User: My target is a bacterial EndoU nuclease domain-containing protein from Pseudomonadota, possibly just one domain of it: MWPGQPGKTVFPRSWSADKIVHEVGDIATSPNTKWYAQTGTGGIYTSKGDPAKWVAYEVRDGVRMRVVYQPATGKVVTAFPDNAPIPTYKPIK

My starting design is a 64-residue minibinder: DEDIRLMRRALKSGDMGRFYGRLLRFLRMFKSSRTRRRITRAADRAMRGPDAAIRVFRRALAEQ

Computed backbone of the complex, before any changes:
């Protein structure tokens, strides 16, 4: 009722904006991050030529974070804690 | 600039995921740790006072 959508949570109150940006940035740049194709089939662009979106689910200090990244632009699109069941996405090699 | 406009839009709509994504991008423009901390401290208060946070972001950009 008070919480928003199921599975989507807020960051812990102990996480400052500095901590949040640090963890998001580390996920976005780490070679250990496991990326999945949110749009397209794993390339930088979709078959229609739109910039593809890649998604990662990574745990940092007990918080499972969903990060959406656009490799064509180098931009993080969104990032938030997400405990919803993970959809079936194609892994990116 | 565009990042500041999009951050304001995200704050007004309550889309904190997009706000933090844009904040990360914006911070890459600043190398001074003092300036970066000023920005992130303003971001801590941004939900309560989005206009005040945006003014801090604009001032930081103007001082580049």
């Amino acid at each position: 009722m008070w919480p928003g959508q199921p599975g989507k949570t807020v960051f812990p109150r102990s996480w400052s904006a500095d901590k949040i940006v640090h963890e998001v940035g580390d996920i976005a740049t780490s070679p250990n991050t496991k990326w999945y194709a949110q749009t397209g089939t794993g390339g930088i662009y979709t078959s229609k030529g739109d910039p593809a979106k890649w998604v990662a689910y990574e745990v940092r200090d007990g918080v499972r974070m969903r990060v959406v990244y656009q490799p064509a632009t180098g931009k993080v699109v969104t990032a938030f804690p997400d405990n919803a069941p993970i959809p079936t996405y194609k892994p990116i090699k | 600039d565009e990042d500041i406009r999009l951050m304001r839009r995200a704050l007004k709509s309550g889309d904190m995921g997009r706000f933090y994504g844009r904040l990360l991008r914006f911070l890459r423009m600043f190398k001074s740790s003092r300036t970066r901390r000023r920005i992130t401290r303003a971001a801590d208060r941004a939900m309560r006072g989005p206009d005040a946070a945006i003014r801090v972001f604009r001032r930081a950009l103007a001082e580049q």

What does the site look like?

Expert: On the target, a helical stretch presents the nonpolar residues A17, I20, V21 and V24, with S16, D18 and F11 nearby. Beside it runs a strand from G74 to F80, and K53 and K75 add positive charge. The binder meets this surface with its second and third helices. All the structures and binding effects here are computed predictions, and none is a measurement.

User: Binder D44, in helix 3, rests against target S16 and hydrogen-bonds to the backbone of target A17. Is the D44T variant a gain, a loss or neutral for binding?

Expert: A large predicted loss, so the starting design remains the current lead. The variant has no reliable bound pose from which to read new contacts. Aspartate is well suited to accepting a hydrogen bond from an exposed backbone NH near the start of a helix, where target A17 sits. Threonine, neutral and shorter in reach, probably cannot do the same job.

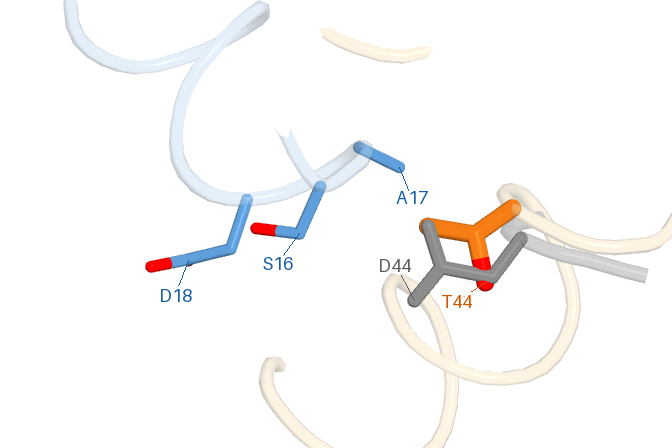
Binder change D44T laid onto the earlier design's pose, with the old side chain gray, the new one orange and target S16, A17 and D18 blue. These views use one predicted model apiece and draw its polar contacts as dashes; only those that persist from model to model count as bonds in the text.

User: Binder Y20, in helix 2, lies against target F11, A17 and I20. Were the binder to carry Y20W/D44S, which also replaces the aspartate bonded to target A17, how would it fare?

Expert: It is predicted to fare far worse than the current lead, with no dependable placement on the target. Tryptophan may be too bulky for the tyrosine's niche, and serine may fail to keep the backbone bond. Since the changes come together, neither can take the blame alone.

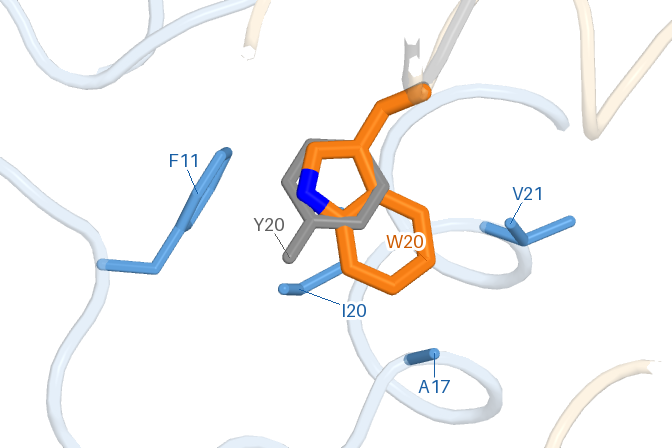
Binder change Y20W laid onto the earlier pose, with target F11, A17, I20 and V21.

User: Binder T40, in helix 3, touches target A17 and D18. Characterise the effect of T40K on binding.

Expert: Strongly unfavourable: predicted binding suffers, and the pose becomes uncertain. A lysine might seem a natural partner for target D18, but a nearby opposite charge does not guarantee a salt bridge. A long, charged side chain may be hard to accommodate where the two proteins press together.

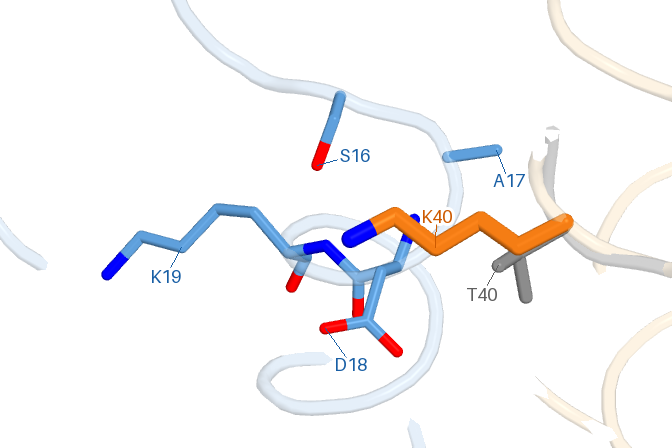
Binder change T40K overlaid on the earlier pose, beside target S16, A17, D18 and K19.

User: Binder L23, in helix 2, leans on target V21. Is the L23V variant an upgrade or a downgrade?

Expert: A steep downgrade in the prediction, with no well-defined complex. Valine is still hydrophobic, but it is shorter and less favourable in a helix. It plausibly falls short of target V21 from this position.

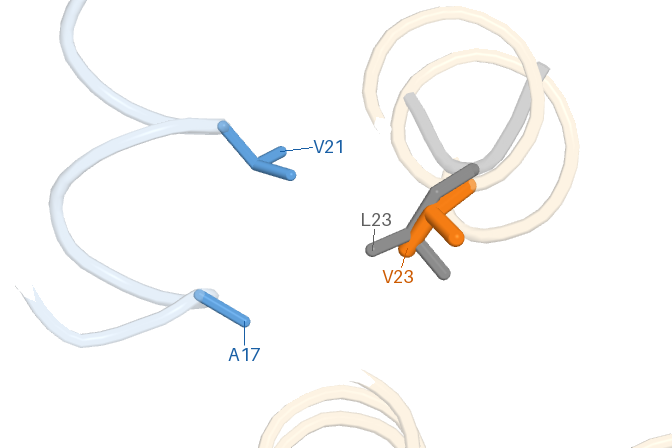
Binder change L23V placed on the earlier pose, with target A17 and V21.

User: Also in helix 2, binder R22 sits near the similarly charged target K75, and binder R28 just grazes target G74. What does R22W/R28F do to binding?

Expert: It is expected to weaken binding greatly, and no trustworthy pose emerges. Any relief of charge repulsion seems to be outweighed, perhaps because large aromatic rings suit this polar edge of the site poorly. The effects of the two changes cannot be separated.

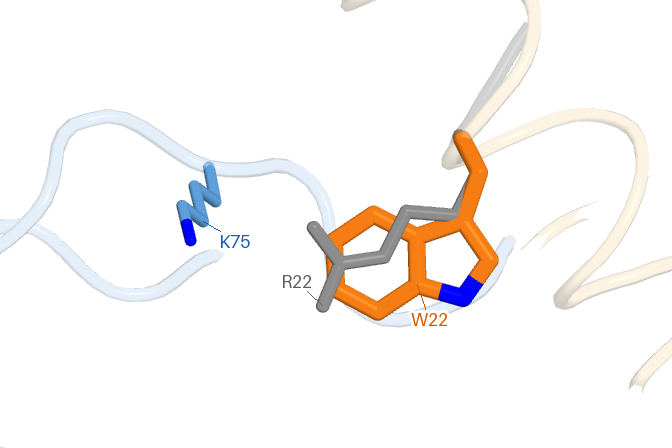
Binder change R22W laid onto the earlier pose, next to target K75.

User: Binder L24, in helix 2, nestles against target V21, V24 and G25. Label the L24K variant as gain, loss or neutral.

Expert: A large computed loss, leaving the binder without a clear position on the target. That patch consists of valines and a glycine, whose side chains offer nothing to compensate a charge. The likely cost is stripping water from the lysine's amino group to set it against a nonpolar surface.

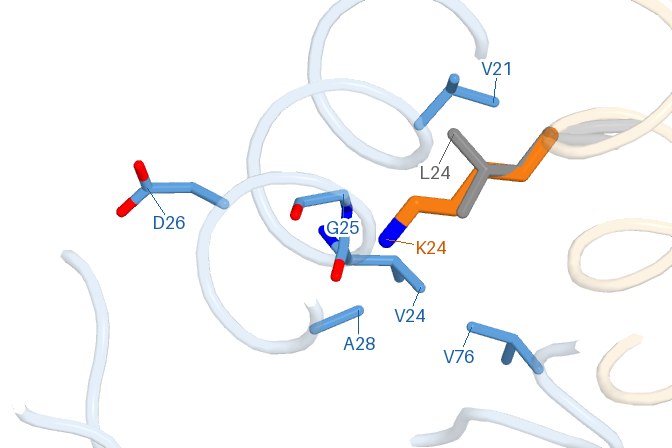
Binder change L24K overlaid on the earlier pose, among target V21, V24, G25, A28 and V76.

User: Binder R18, in helix 2, hydrogen-bonds through its backbone to target T78, while its charge lies near target K53. How would a binder carrying R18P compare with the current lead?

Expert: Likely far worse, as the prediction gives no settled pose. Proline removes the like charge, but it also lacks a backbone NH and restricts the chain's geometry. That may distort the segment that meets the target strand.

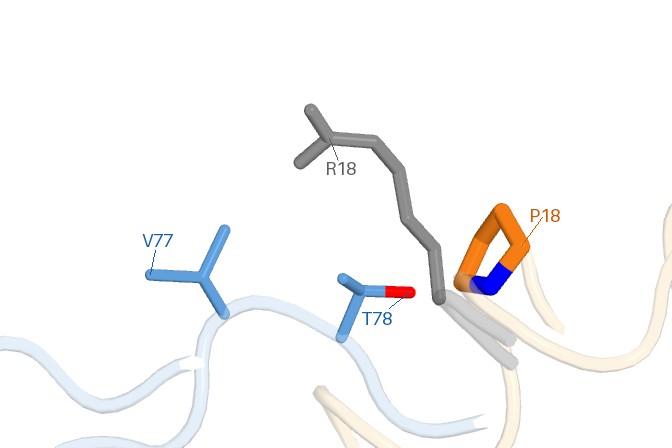
Binder change R18P, with target V77 and T78.

User: Next to it, binder G17 makes a backbone-to-backbone hydrogen bond with target A79. How would you characterise the effect of G17K?

Expert: Very unfavourable: modelled binding suffers, and the new contacts cannot be read reliably. Glycine has only a hydrogen for a side chain, which lets two backbones come very close. A lysine probably holds them apart.

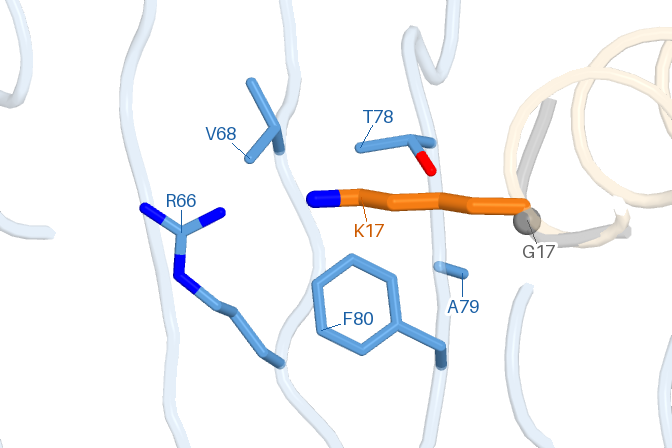
Binder change G17K placed on the earlier pose, with target R66, V68, T78, A79 and F80.

User: G17D/L23A replaces both the binder glycine bonded to target A79 and the leucine at 23 that meets target V21. Upgrade or downgrade?

Expert: A major predicted downgrade, without a convincing bound arrangement. Aspartate could crowd the strand, and alanine could leave a gap over target V21. Both ideas agree with the single changes at these positions, though this variant cannot show which matters more.

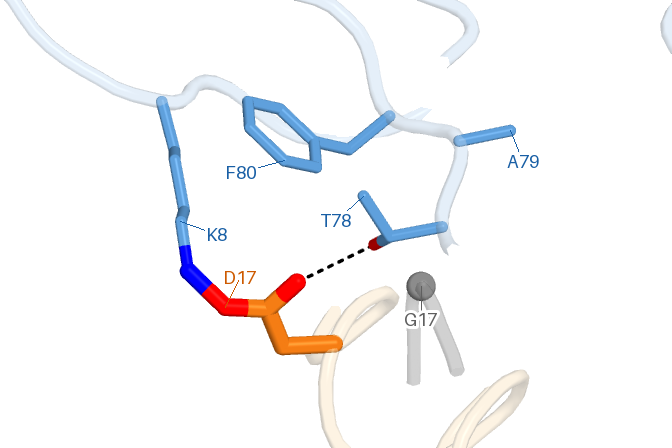
Binder change G17D, with target K8, T78, A79 and F80.

User: Binder D15, in the loop before helix 2, only brushes target T78. What does D15G do to binding?

Expert: It sharply weakens predicted binding, and the pose is no longer dependable. Such a faint contact does not explain the result. One possibility is that glycine loosens the loop that positions helix 2.

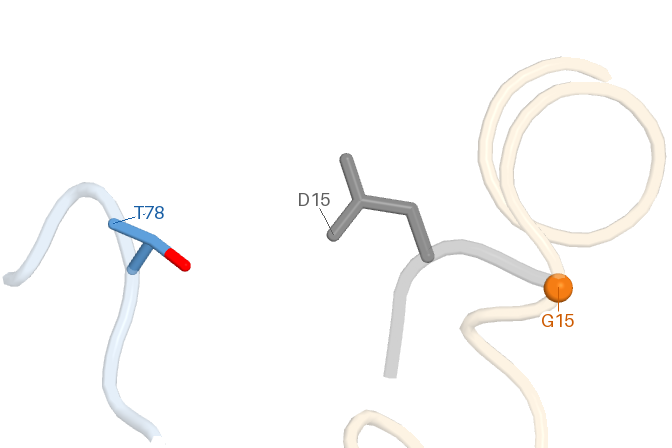
Binder change D15G laid onto the earlier pose, near target T78.

User: Back at binder D44, which touches target S16 and bonds to the A17 backbone, is D44Y a gain, a loss or neutral?

Expert: A heavy predicted loss, with no secure placement. Tyrosine offers more surface, but its ring probably cannot put a hydrogen-bond acceptor where the compact carboxylate sits.

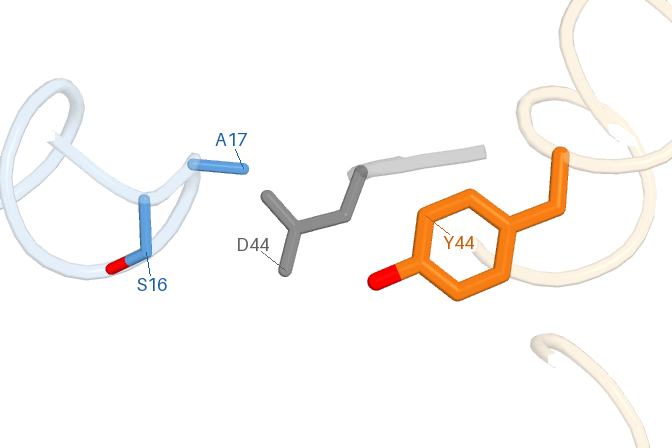
Binder change D44Y overlaid on the earlier pose, with target S16 and A17.

User: L24K/D44H swaps that same aspartate along with the binder leucine lying on target V21, V24 and G25. How would it fare against the current lead?

Expert: Far worse, by the prediction, and its contacts are uncertain. L24K is already very damaging alone, so the histidine's own effect is unknown. The starting design is still the current lead.

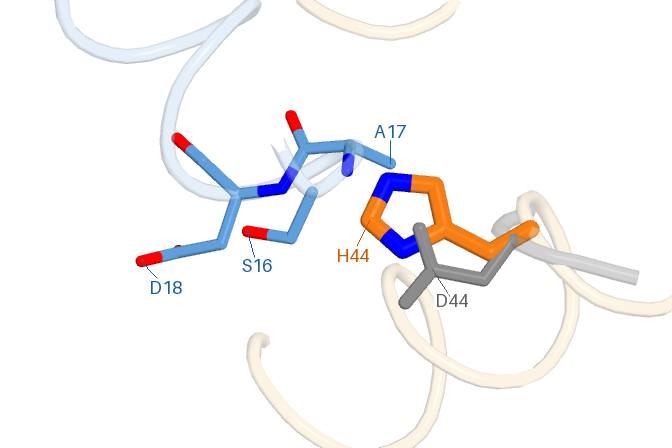
Binder change D44H placed on the earlier pose, beside target S16, A17 and D18.

User: Binder R25, in helix 2, lies against target K75. Characterise the effect of R25N.

Expert: Strongly favourable: predicted binding improves greatly, and this variant becomes the current lead. Binder N25 keeps the contact with target K75 and adds a hydrogen bond to the backbone of target V76. Elsewhere, the backbone of binder G17 gains a bond to target T78. A short, neutral amide can pair with a strand's exposed backbone, and it takes a positive charge away from the lysine. Together these effects may seat helix 2 better along the strand.

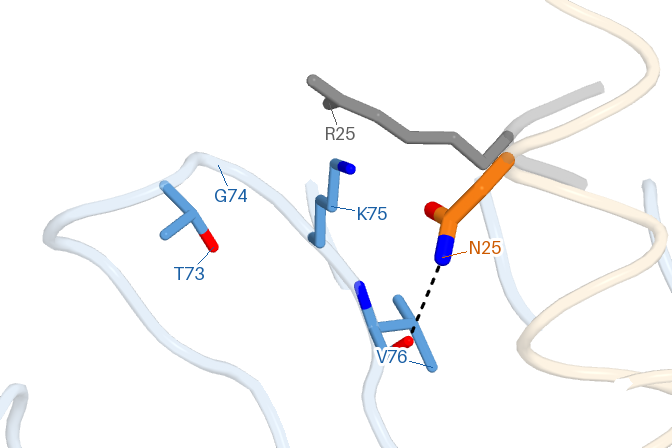
Binder change R25N, with target T73, G74, K75 and V76.

User: With R25N in place, binder L24 contacts target V21, V24, G25 and V76. Is the L24V variant an upgrade or a downgrade?

Expert: A predicted upgrade, making R25N/L24V the current lead. The new valine still meets target V21 and V24 but gives up G25 and V76. Meanwhile, binder R22 gains a hydrogen bond to the backbone of target V76, and binder N25 settles against that residue. The smaller side chain may let the helix approach the strand while, unlike lysine, keeping the patch nonpolar.

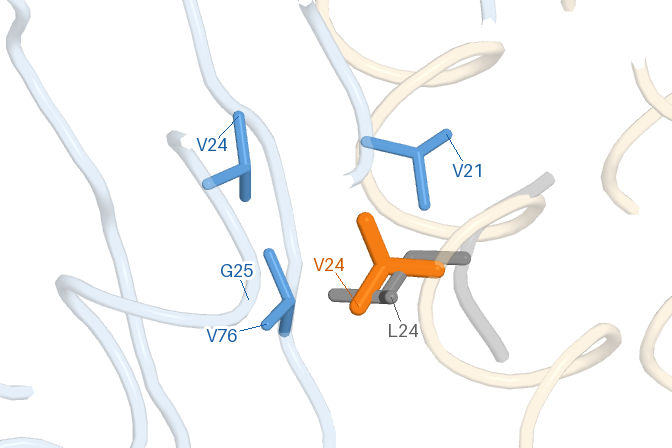
Binder change L24V, with target V21, V24, G25 and V76.

User: The backbone of binder G17 now bonds to target T78 and A79. What does G17T do to binding?

Expert: It weakens computed binding greatly, so the current lead keeps its glycine. The threonine touches target F80, but the glycine's hydrogen bonds are gone. Binder R18 loses its bond to target T78 and its closeness to K53, and binder R22 loses its bond to target V76. As suspected for lysine and aspartate, a side chain here seems to pry the binder off the strand.

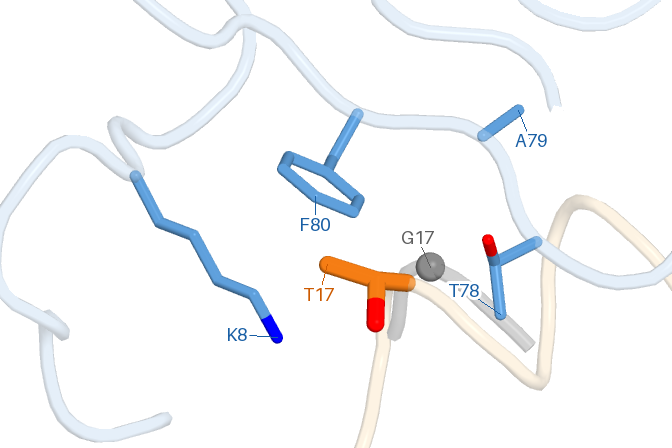
Binder change G17T, with target K8, T78, A79 and F80.

User: Binder D1, at the chain's start, has no steady target contact, and binder T40 touches target D18 in the current lead. Label D1S/T40L as gain, loss or neutral.

Expert: A predicted gain, and both changes are carried forward. Binder S1 still makes no lasting contact, while L40 lies against target A17, D18 and V21. Leucine plausibly extends the hydrophobic contact without the charge that lysine brings. The contacts point to T40L, but no variant separates it from D1S.

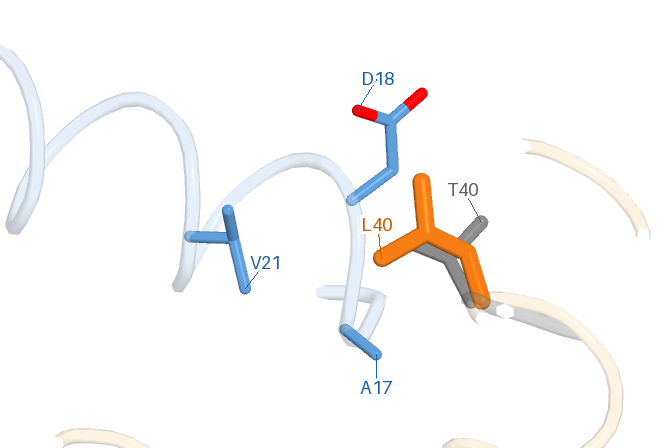
Binder change T40L, with target A17, D18 and V21.

User: Which design comes out best overall?

Expert: The one carrying D1S/L24V/R25N/T40L, which has a confidently modelled interface and is predicted to bind far better than the start. Its sequence is: SEDIRLMRRALKSGDMGRFYGRLVNFLRMFKSSRTRRRILRAADRAMRGPDAAIRVFRRALAEQ

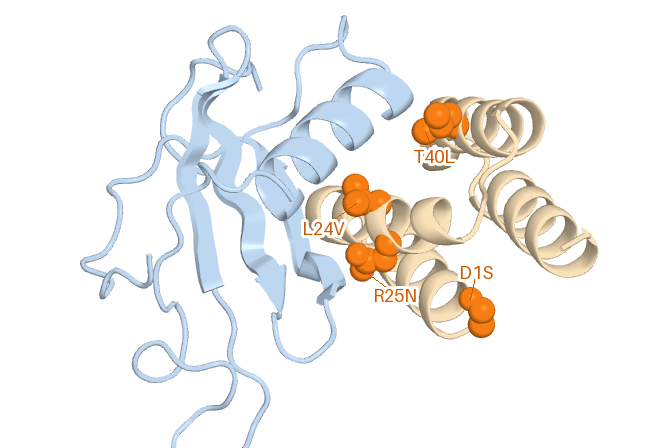
The whole final complex, with the target pale blue, the binder pale orange and the side chains that differ from the start as orange spheres.

User: What does this target want from a binder?

Expert: Along the target strand, the predictions favour a close approach secured by hydrogen bonds. That means glycine at binder position 17, an undisturbed backbone at 18, and asparagine at 25, which joins binder R22 in bonding to the backbone of target V76. In the final model, binder R28 also bonds to the backbone of target G74 and binder D3 forms a salt bridge with target K75, though neither is tested alone.

Against the target helix, they favour hydrophobic side chains sized to each binder position: leucine at 23, valine at 24 and probably leucine at 40, all gathered with binder L27 around target V21. Binder Y20 covers target F11, A17 and I20, and aspartate is preferred at 44 to meet the A17 backbone.

They argue against anything larger than glycine at binder position 17, proline at 18, lysine at 24 or 40, a shorter side chain at 23, glycine at 15, aromatic rings at 22 and 28 together, and giving up the aspartate at 44.